Q: Which surface of the target does this antibody Fv cover?

A: It covers several strands, a protruding loop and part of a helix on a DUF503 domain-containing protein from a Chloroflexota bacterium. All structures and outcomes here are computed, not measured.

Q: The target sequence is: MVVGTCELIFQLPENHSLKGKRQVSRSIVQQIRNRFNVSVAEVAALDRWQILSIGVTCATNDSRHANEVMSKVVDFAEDHNGGAVLHQHHIEILST

The starting Fv is: VH: QVQLVQSGAEMKKPGSSVKVSCKASGGTSNYFVVDWVRQAPGQGLEWMGGILYIIDLAKYAEKFQGRLTITADRATNTAYMELSSLRFEDTAIYYCARADLPSISGSPGFYWGQGTLVTVSS VL: DIVMTQSPLSLPVTPGEPASISCRSNQSLQYNPGRNYLNWYLQRPGQSPQVLIYFASNRYPGVPDRFSGSGSGTDFTLKISRVEAEDVGVYYCMQNLENPLTFGPGTKVDIK

Here is the predicted structure of the unmutated complex.
Amino acid sequence: MVVGTCELIFQLPENHSLKGKRQVSRSIVQQIRNRFNVSVAEVAALDRWQILSIGVTCATNDSRHANEVMSKVVDFAEDHNGGAVLHQHHIEILST
Amino acid sequence: QVQLVQSGAEMKKPGSSVKVSCKASGGTSNYFVVDWVRQAPGQGLEWMGGILYIIDLAKYAEKFQGRLTITADRATNTAYMELSSLRFEDTAIYYCARADLPSISGSPGFYWGQGTLVTVSS
Amino acid sequence: DIVMTQSPLSLPVTPGEPASISCRSNQSLQYNPGRNYLNWYLQRPGQSPQVLIYFASNRYPGVPDRFSGSGSGTDFTLKISRVEAEDVGVYYCMQNLENPLTFGPGTKVDIK
């Protein structure tokens, strides 16, 4: 079994209610979940730094497929982020 | 495993400045914060400010605004704090503390330097 | 600013007995995804602080299982199931939800 993972690191605008951050996080998570057959959730927030971390995983038999899905998730997240800026991503493919 | 090593103890006069370094070794994360926390003799812990390393974004406690500067040098994996206009009440142990962003597959990392004693006396 | 308090401020203990330290914040530390942004630290005499518990209840790797954290929102507790001599020191809670980071005043745990 192959597990693909992707960490998406967003920087949020300084305009900065906790409710607003939660709304952005939920929107990004739901949009990725709707578009891709993946598991997705907020991993951590560095709220005092306006940083949002979202984790994405998929399980498959094919490492090339896992990488393609994660790369497409990254491209999607750059376009569908509710005004957050995708600052960094990290894709990792793990064989189990 | 991250280890944080701070520069050595300092003896300073009132009105001068001190610069303390915090060098990291180890670790694979590019997303982490280094906070500066001080402890006056016999007192509790006081946050001074911190820096989000990869984007060089520093934030300060209001009490230190204007006399504290926090910087980072990615080439040497070293964070710095510089406190100016030193007073007797700035006598304290100064700690750097690093927090790594939690990964999908792992726990967050939390690390402290050994501390740097800064003594302000005439 | 989020104000952190601790009770008791001094806690004399007998080795082998349980100990309990309370931490309270004046604002909820609970935030998405349901986490409580509260850490517990131990500072042994002459040493740097070390993390014991993160996100209110998660034991940091290498911390003995006699330490446990609980609580949610504004009320948190650190428990030591059986105190050992090396558990002497000052215990701090800290919130890391928002700047400025704030610590509790500390609870000094010492052997009777």

How are residues labelled?

A: HC and LC mark the binder's heavy and light chains, and residues without a prefix are the target's. Numbering runs sequentially along each chain.

Q: The first trial is HC D35->W/HC G50->F. Which is predicted to bind more tightly, variant or start?

A: HC D35 forms a salt bridge with R48, and HC G50 grazes W49. The start wins by far. The variant has no reliable pose, probably because it removes a charge pair and crowds the loop.

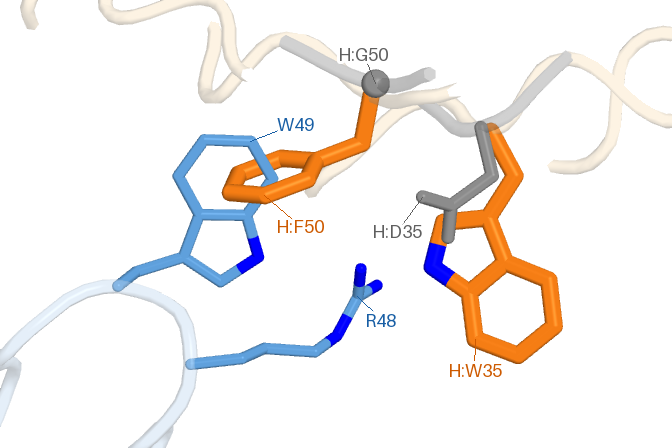
HC D35->W/HC G50->F is overlaid on the earlier pose, with old side chains gray, new ones orange, and target R48 and W49 blue. In every panel, a dashed line is a polar contact in that particular model; a bond that most other predictions lack is treated as absent in the text.

Q: Does HC I51->L/HC I54->F/HC S103->N/LC L101->F weaken or strengthen binding?

A: LC L101 rests against R48, while the HC residues skim W49, H87, Q88, E7 and V43. Predicted binding weakens sharply. No dependable complex emerges, so the cause is unclear.

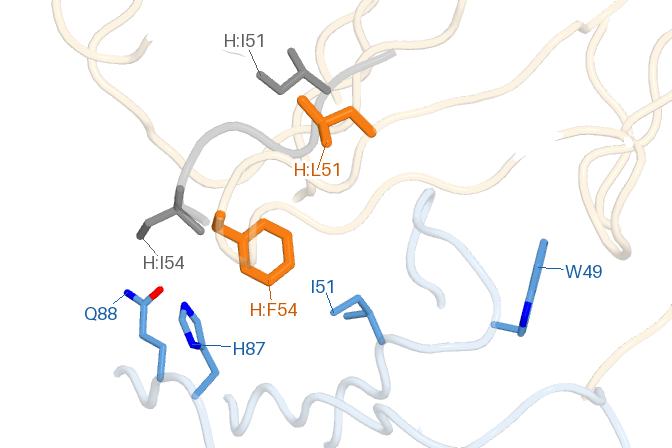
HC I51->L/HC I54->F appears with W49, I51, H87 and Q88.

Q: What is the impact of HC I55->L/HC L57->T?

A: These CDR-H2 residues lie against H87 and W49, respectively. Predicted binding strength increases, making this the running best. HC L55 reaches Q11 as well as H87, while HC T57 eases off W49. Leucine's shape may suit the strands better, though neither mutation is tested alone.

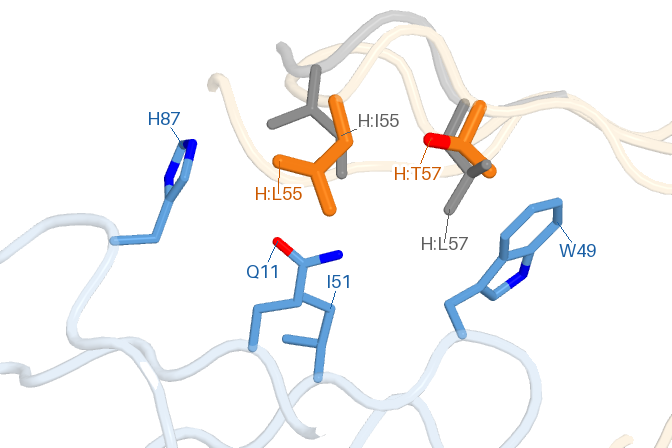
HC I55->L/HC L57->T appears with Q11, W49, I51 and H87.

Q: What is the verdict on HC D35->W/HC A58->M/LC L97->V/LC N99->E?

A: HC D35 and LC N99 hold R48, LC L97 meets L18, and HC A58 brushes W49. The prediction is very unfavourable, with no trustworthy pose. Replacing the aspartate is again a suspect.

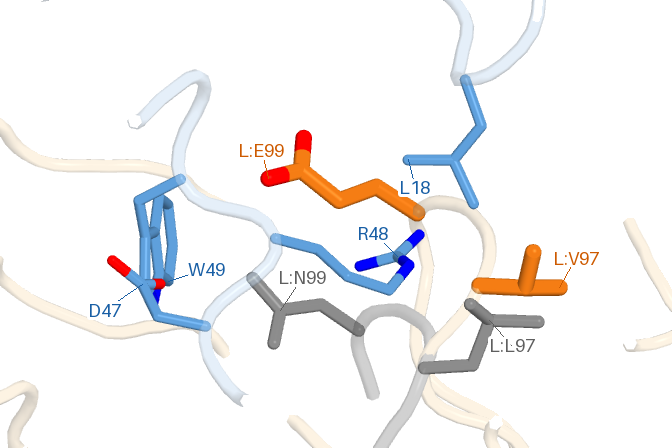
LC L97->V/LC N99->E appears with L18, D47, R48 and W49.

Q: Is the effect of HC Y31->P/HC V33->I/HC G50->Q/HC A58->T on affinity positive, negative or null?

A: HC Y31 covers I9 and hydrogen-bonds to H87 and Q88. HC V33 presses on W49, which the other two graze. The computed effect is strongly negative. The variant cannot be placed confidently; larger side chains may crowd W49.

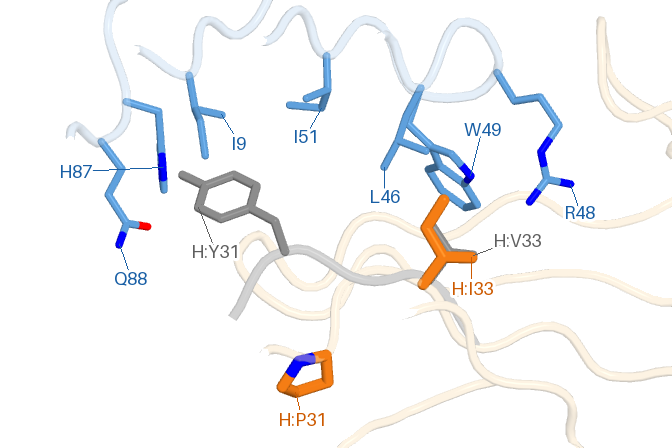
HC Y31->P/HC V33->I is overlaid on the earlier pose near I9, W49, H87 and Q88.

Q: I only have budget for improvements. Does HC A58->T/HC I104->L/HC S105->F/LC Y31->R qualify?

A: HC A58 skims W49, HC I104 touches E7 and G55, HC S105 has no steady partner, and LC Y31 contacts L18, D47 and the R22 backbone. It qualifies: predicted binding rises, and all four mutations carry forward. LC R31 forms salt bridges with E42 and D47, HC L104 adds T5, HC F105 covers T5 and L94, and HC T58 still skims W49. Both charge pairing and nonpolar burial plausibly help.

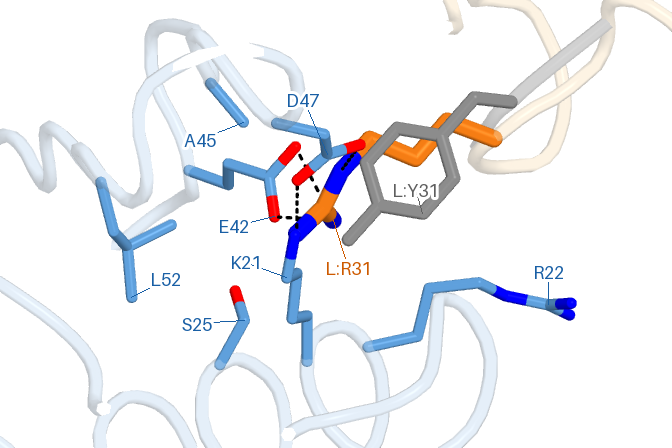
LC Y31->R appears with R22, E42, A45 and D47.

Q: Which binds more tightly, HC V33->G/HC T57->S or the running best?

A: Both original residues now lean on W49. The running best is predicted far tighter. The variant's pose is uncertain, and trimming both side chains probably leaves the tryptophan unsupported.

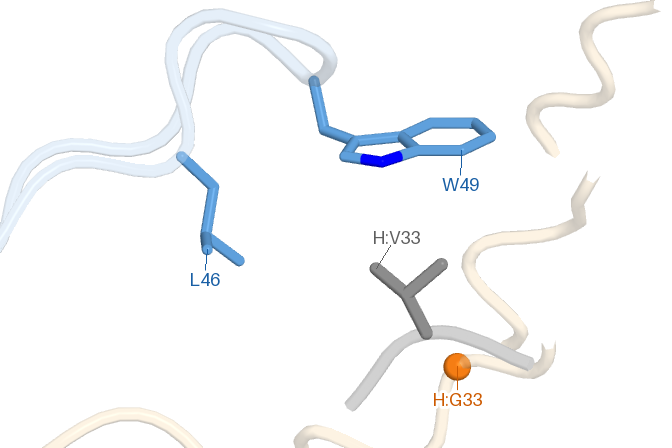
HC V33->G is overlaid on the earlier pose near L46 and W49.

Q: Does HC P102->K/LC R31->Y/LC N32->D/LC L101->V weaken or strengthen binding?

A: HC P102 touches A44, LC R31 pairs with E42 and D47, LC N32 hydrogen-bonds to E42, and LC L101 meets R48. Modelled binding weakens greatly, leaving no convincing pose. Losing the arginine's salt bridges may contribute.

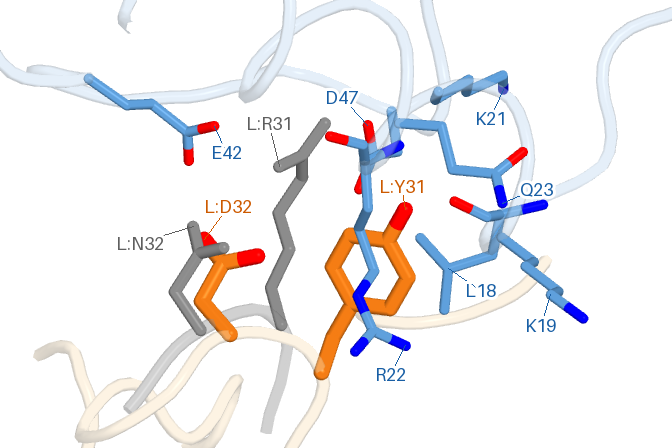
LC R31->Y/LC N32->D is overlaid on the earlier pose near R22, E42 and D47.

Q: How does HC Y31->N/LC R31->F affect binding strength?

A: HC Y31 spans I9, H87 and Q88, while LC R31 bridges the two acids. Predicted strength decreases. HC N31 makes only a hydrogen bond to Q88. LC F31 lies against L18, K21, R22, A45 and D47 but offers no charge, a likely cost.

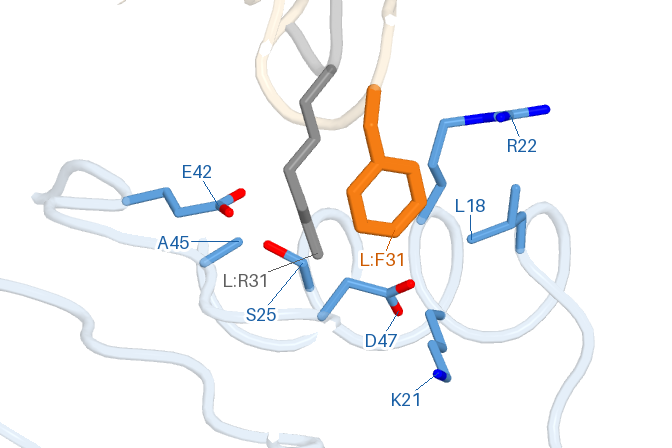
LC R31->F appears with L18, K21, R22, E42 and D47.

Q: What verdict does HC Y31->S/HC I51->E get?

A: HC Y31 still covers I9, H87 and Q88, and HC I51 hardly reaches W49. It is very unfavourable in the prediction. No reliable pose explains why, though glutamate at a normally buried position might disturb CDR-H2.

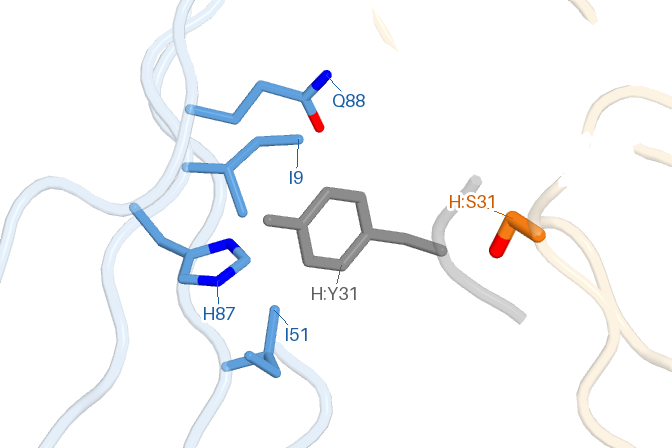
HC Y31->S is overlaid on the earlier pose near I9, H87 and Q88.

Q: Is HC S107->P positive, negative or null for affinity?

A: This CDR-H3 serine has no lasting target contact. The predicted effect is positive, and the mutation is kept. Proline has no steady partner either, so contacts don't explain the gain; it may stiffen the loop in a useful shape.

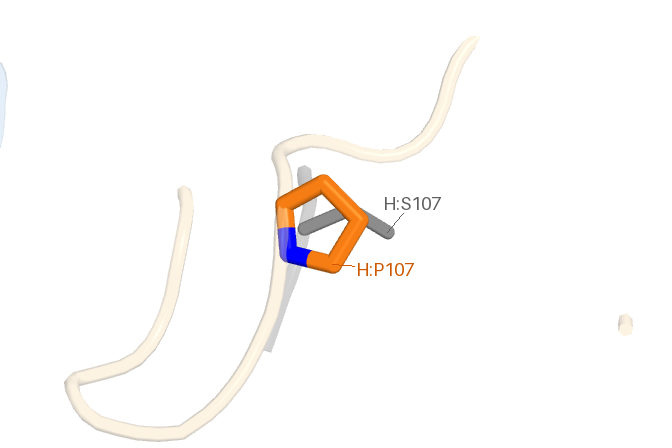
HC S107->P appears with no target residue close enough to draw.

Q: Does LC R31->Y alone qualify for my budget?

A: The arginine contacts R22 and A45 and pairs with E42 and D47. The mutation doesn't qualify, as predicted binding falls steeply. Tyrosine sits against L18 and R22 without either salt bridge, suggesting that this acidic patch prefers positive charge to an aromatic ring.

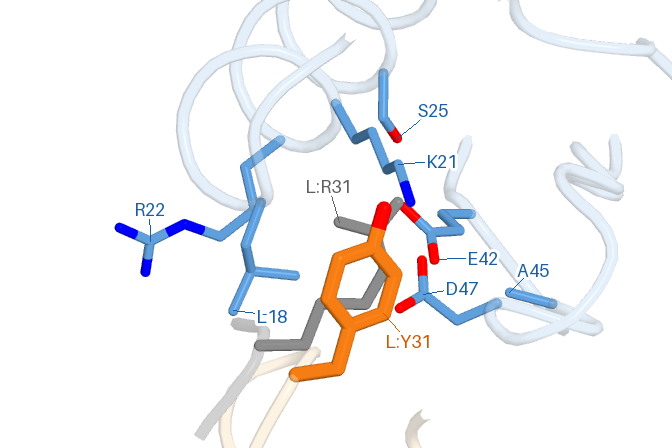
LC R31->Y appears with L18, R22, E42 and D47.

Q: Between LC L97->S and the running best, which binds more tightly?

A: This CDR-L3 leucine rests on L18 in the helix. The running best wins by a wide predicted margin. The variant lacks a dependable pose; small, polar serine probably cannot replace the hydrophobic contact.

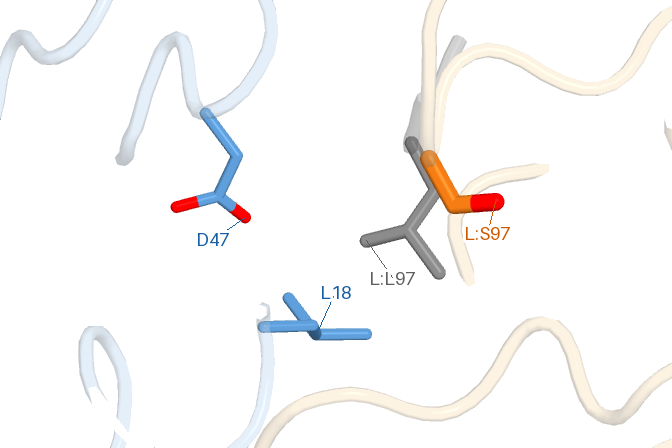
LC L97->S is overlaid on the earlier pose near L18 and D47.

Q: Does HC Y31->F/HC G50->K/HC L52->S/HC T57->V weaken or strengthen binding?

A: HC Y31 hydrogen-bonds to H87 and Q88. The others border W49, with HC L52 also touching I51. Predicted binding weakens severely, and placement is uncertain. Adding lysine while removing leucine could spoil the nonpolar surroundings of W49.

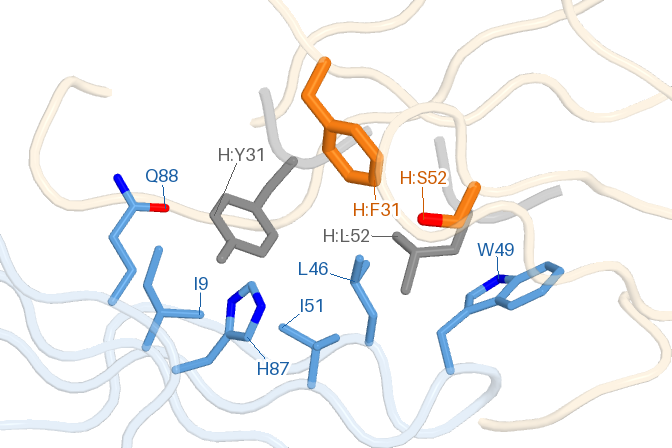
HC Y31->F/HC L52->S is overlaid on the earlier pose near W49, I51, H87 and Q88.

Q: What is the impact of HC Y31->N/HC S103->T/LC N32->D/LC G34->N?

A: HC Y31 covers I9, H87 and Q88, HC S103 grazes E7 and V43, LC N32 hydrogen-bonds to E42, and LC G34 has no steady contact. Predicted strength increases, giving a new running best. HC N31 bonds only to Q88, LC D32 sits near the like-charged E42, and contacts at the other two are unchanged. That hardly explains the gain. Shifts elsewhere might: the HC I54 backbone bonds to H87, HC L55 reaches I51, and HC L101 meets A44.

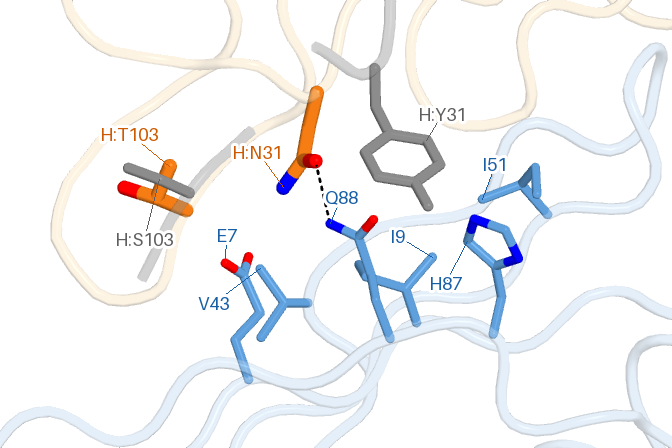
HC Y31->N/HC S103->T appears with E7, I9, V43, H87 and Q88.

Q: What is the verdict on HC N31->R/HC G50->A/HC L101->V/LC L97->V?

A: HC N31 bonds to Q88, HC G50 brushes W49, HC L101 covers A44 and L46, and LC L97 touches L18 and the R48 backbone. The prediction is very unfavourable. HC R31 pairs with E7 and HC A50 meets W49, but the shorter valines lose A44 and L18, and LC R31 loses its E42 salt bridge. Those losses probably outweigh the gains.

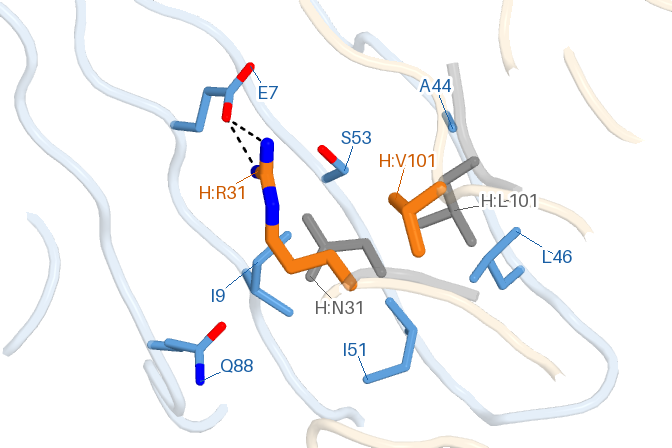
HC N31->R/HC L101->V appears with E7, A44, L46 and Q88.

Q: Which design is best overall?

A: It combines HC Y31->N/HC I55->L/HC L57->T/HC A58->T/HC S103->T/HC I104->L/HC S105->F/HC S107->P with LC Y31->R/LC N32->D/LC G34->N. It is predicted to bind far better than the start, with a confidently modelled interface.

Its sequence is: VH: QVQLVQSGAEMKKPGSSVKVSCKASGGTSNNFVVDWVRQAPGQGLEWMGGILYILDTTKYAEKFQGRLTITADRATNTAYMELSSLRFEDTAIYYCARADLPTLFGPPGFYWGQGTLVTVSS VL: DIVMTQSPLSLPVTPGEPASISCRSNQSLQRDPNRNYLNWYLQRPGQSPQVLIYFASNRYPGVPDRFSGSGSGTDFTLKISRVEAEDVGVYYCMQNLENPLTFGPGTKVDIK

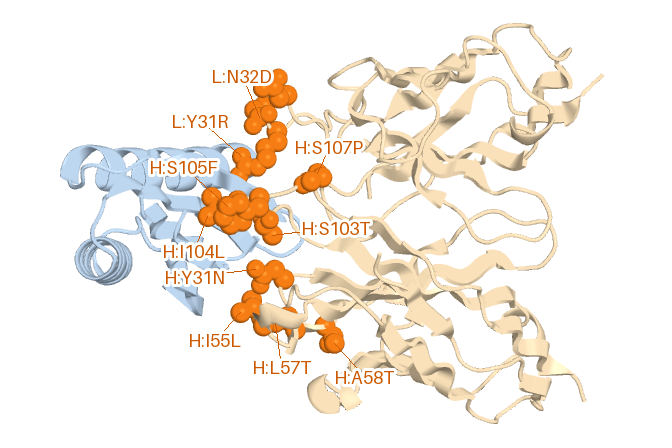
The whole final complex shows the target in pale blue and the binder in pale orange, with changed side chains as orange spheres.

Q: What does this target want from a binder?

A: Single mutations give the firmest lessons. The predictions favour arginine at LC 31 for E42 and D47, leucine at LC 97 for L18, and proline at HC 107.

Less directly, they favour enclosing the target's loop, with acidic HC D35, polar LC N99 and nonpolar LC L101 around R48, and aliphatic HC V33 and HC L52 against W49. The strands suit nonpolar side chains at HC 55, HC 101, HC 102, HC 104 and HC 105, while HC 31 can hydrogen-bond to Q88 as tyrosine or asparagine.

The predictions argue against aromatics at LC 31 and against shrinking the residues that cover L18 or W49. Every variant replacing HC D35 or HC G50 also fares far worse, although always alongside other mutations.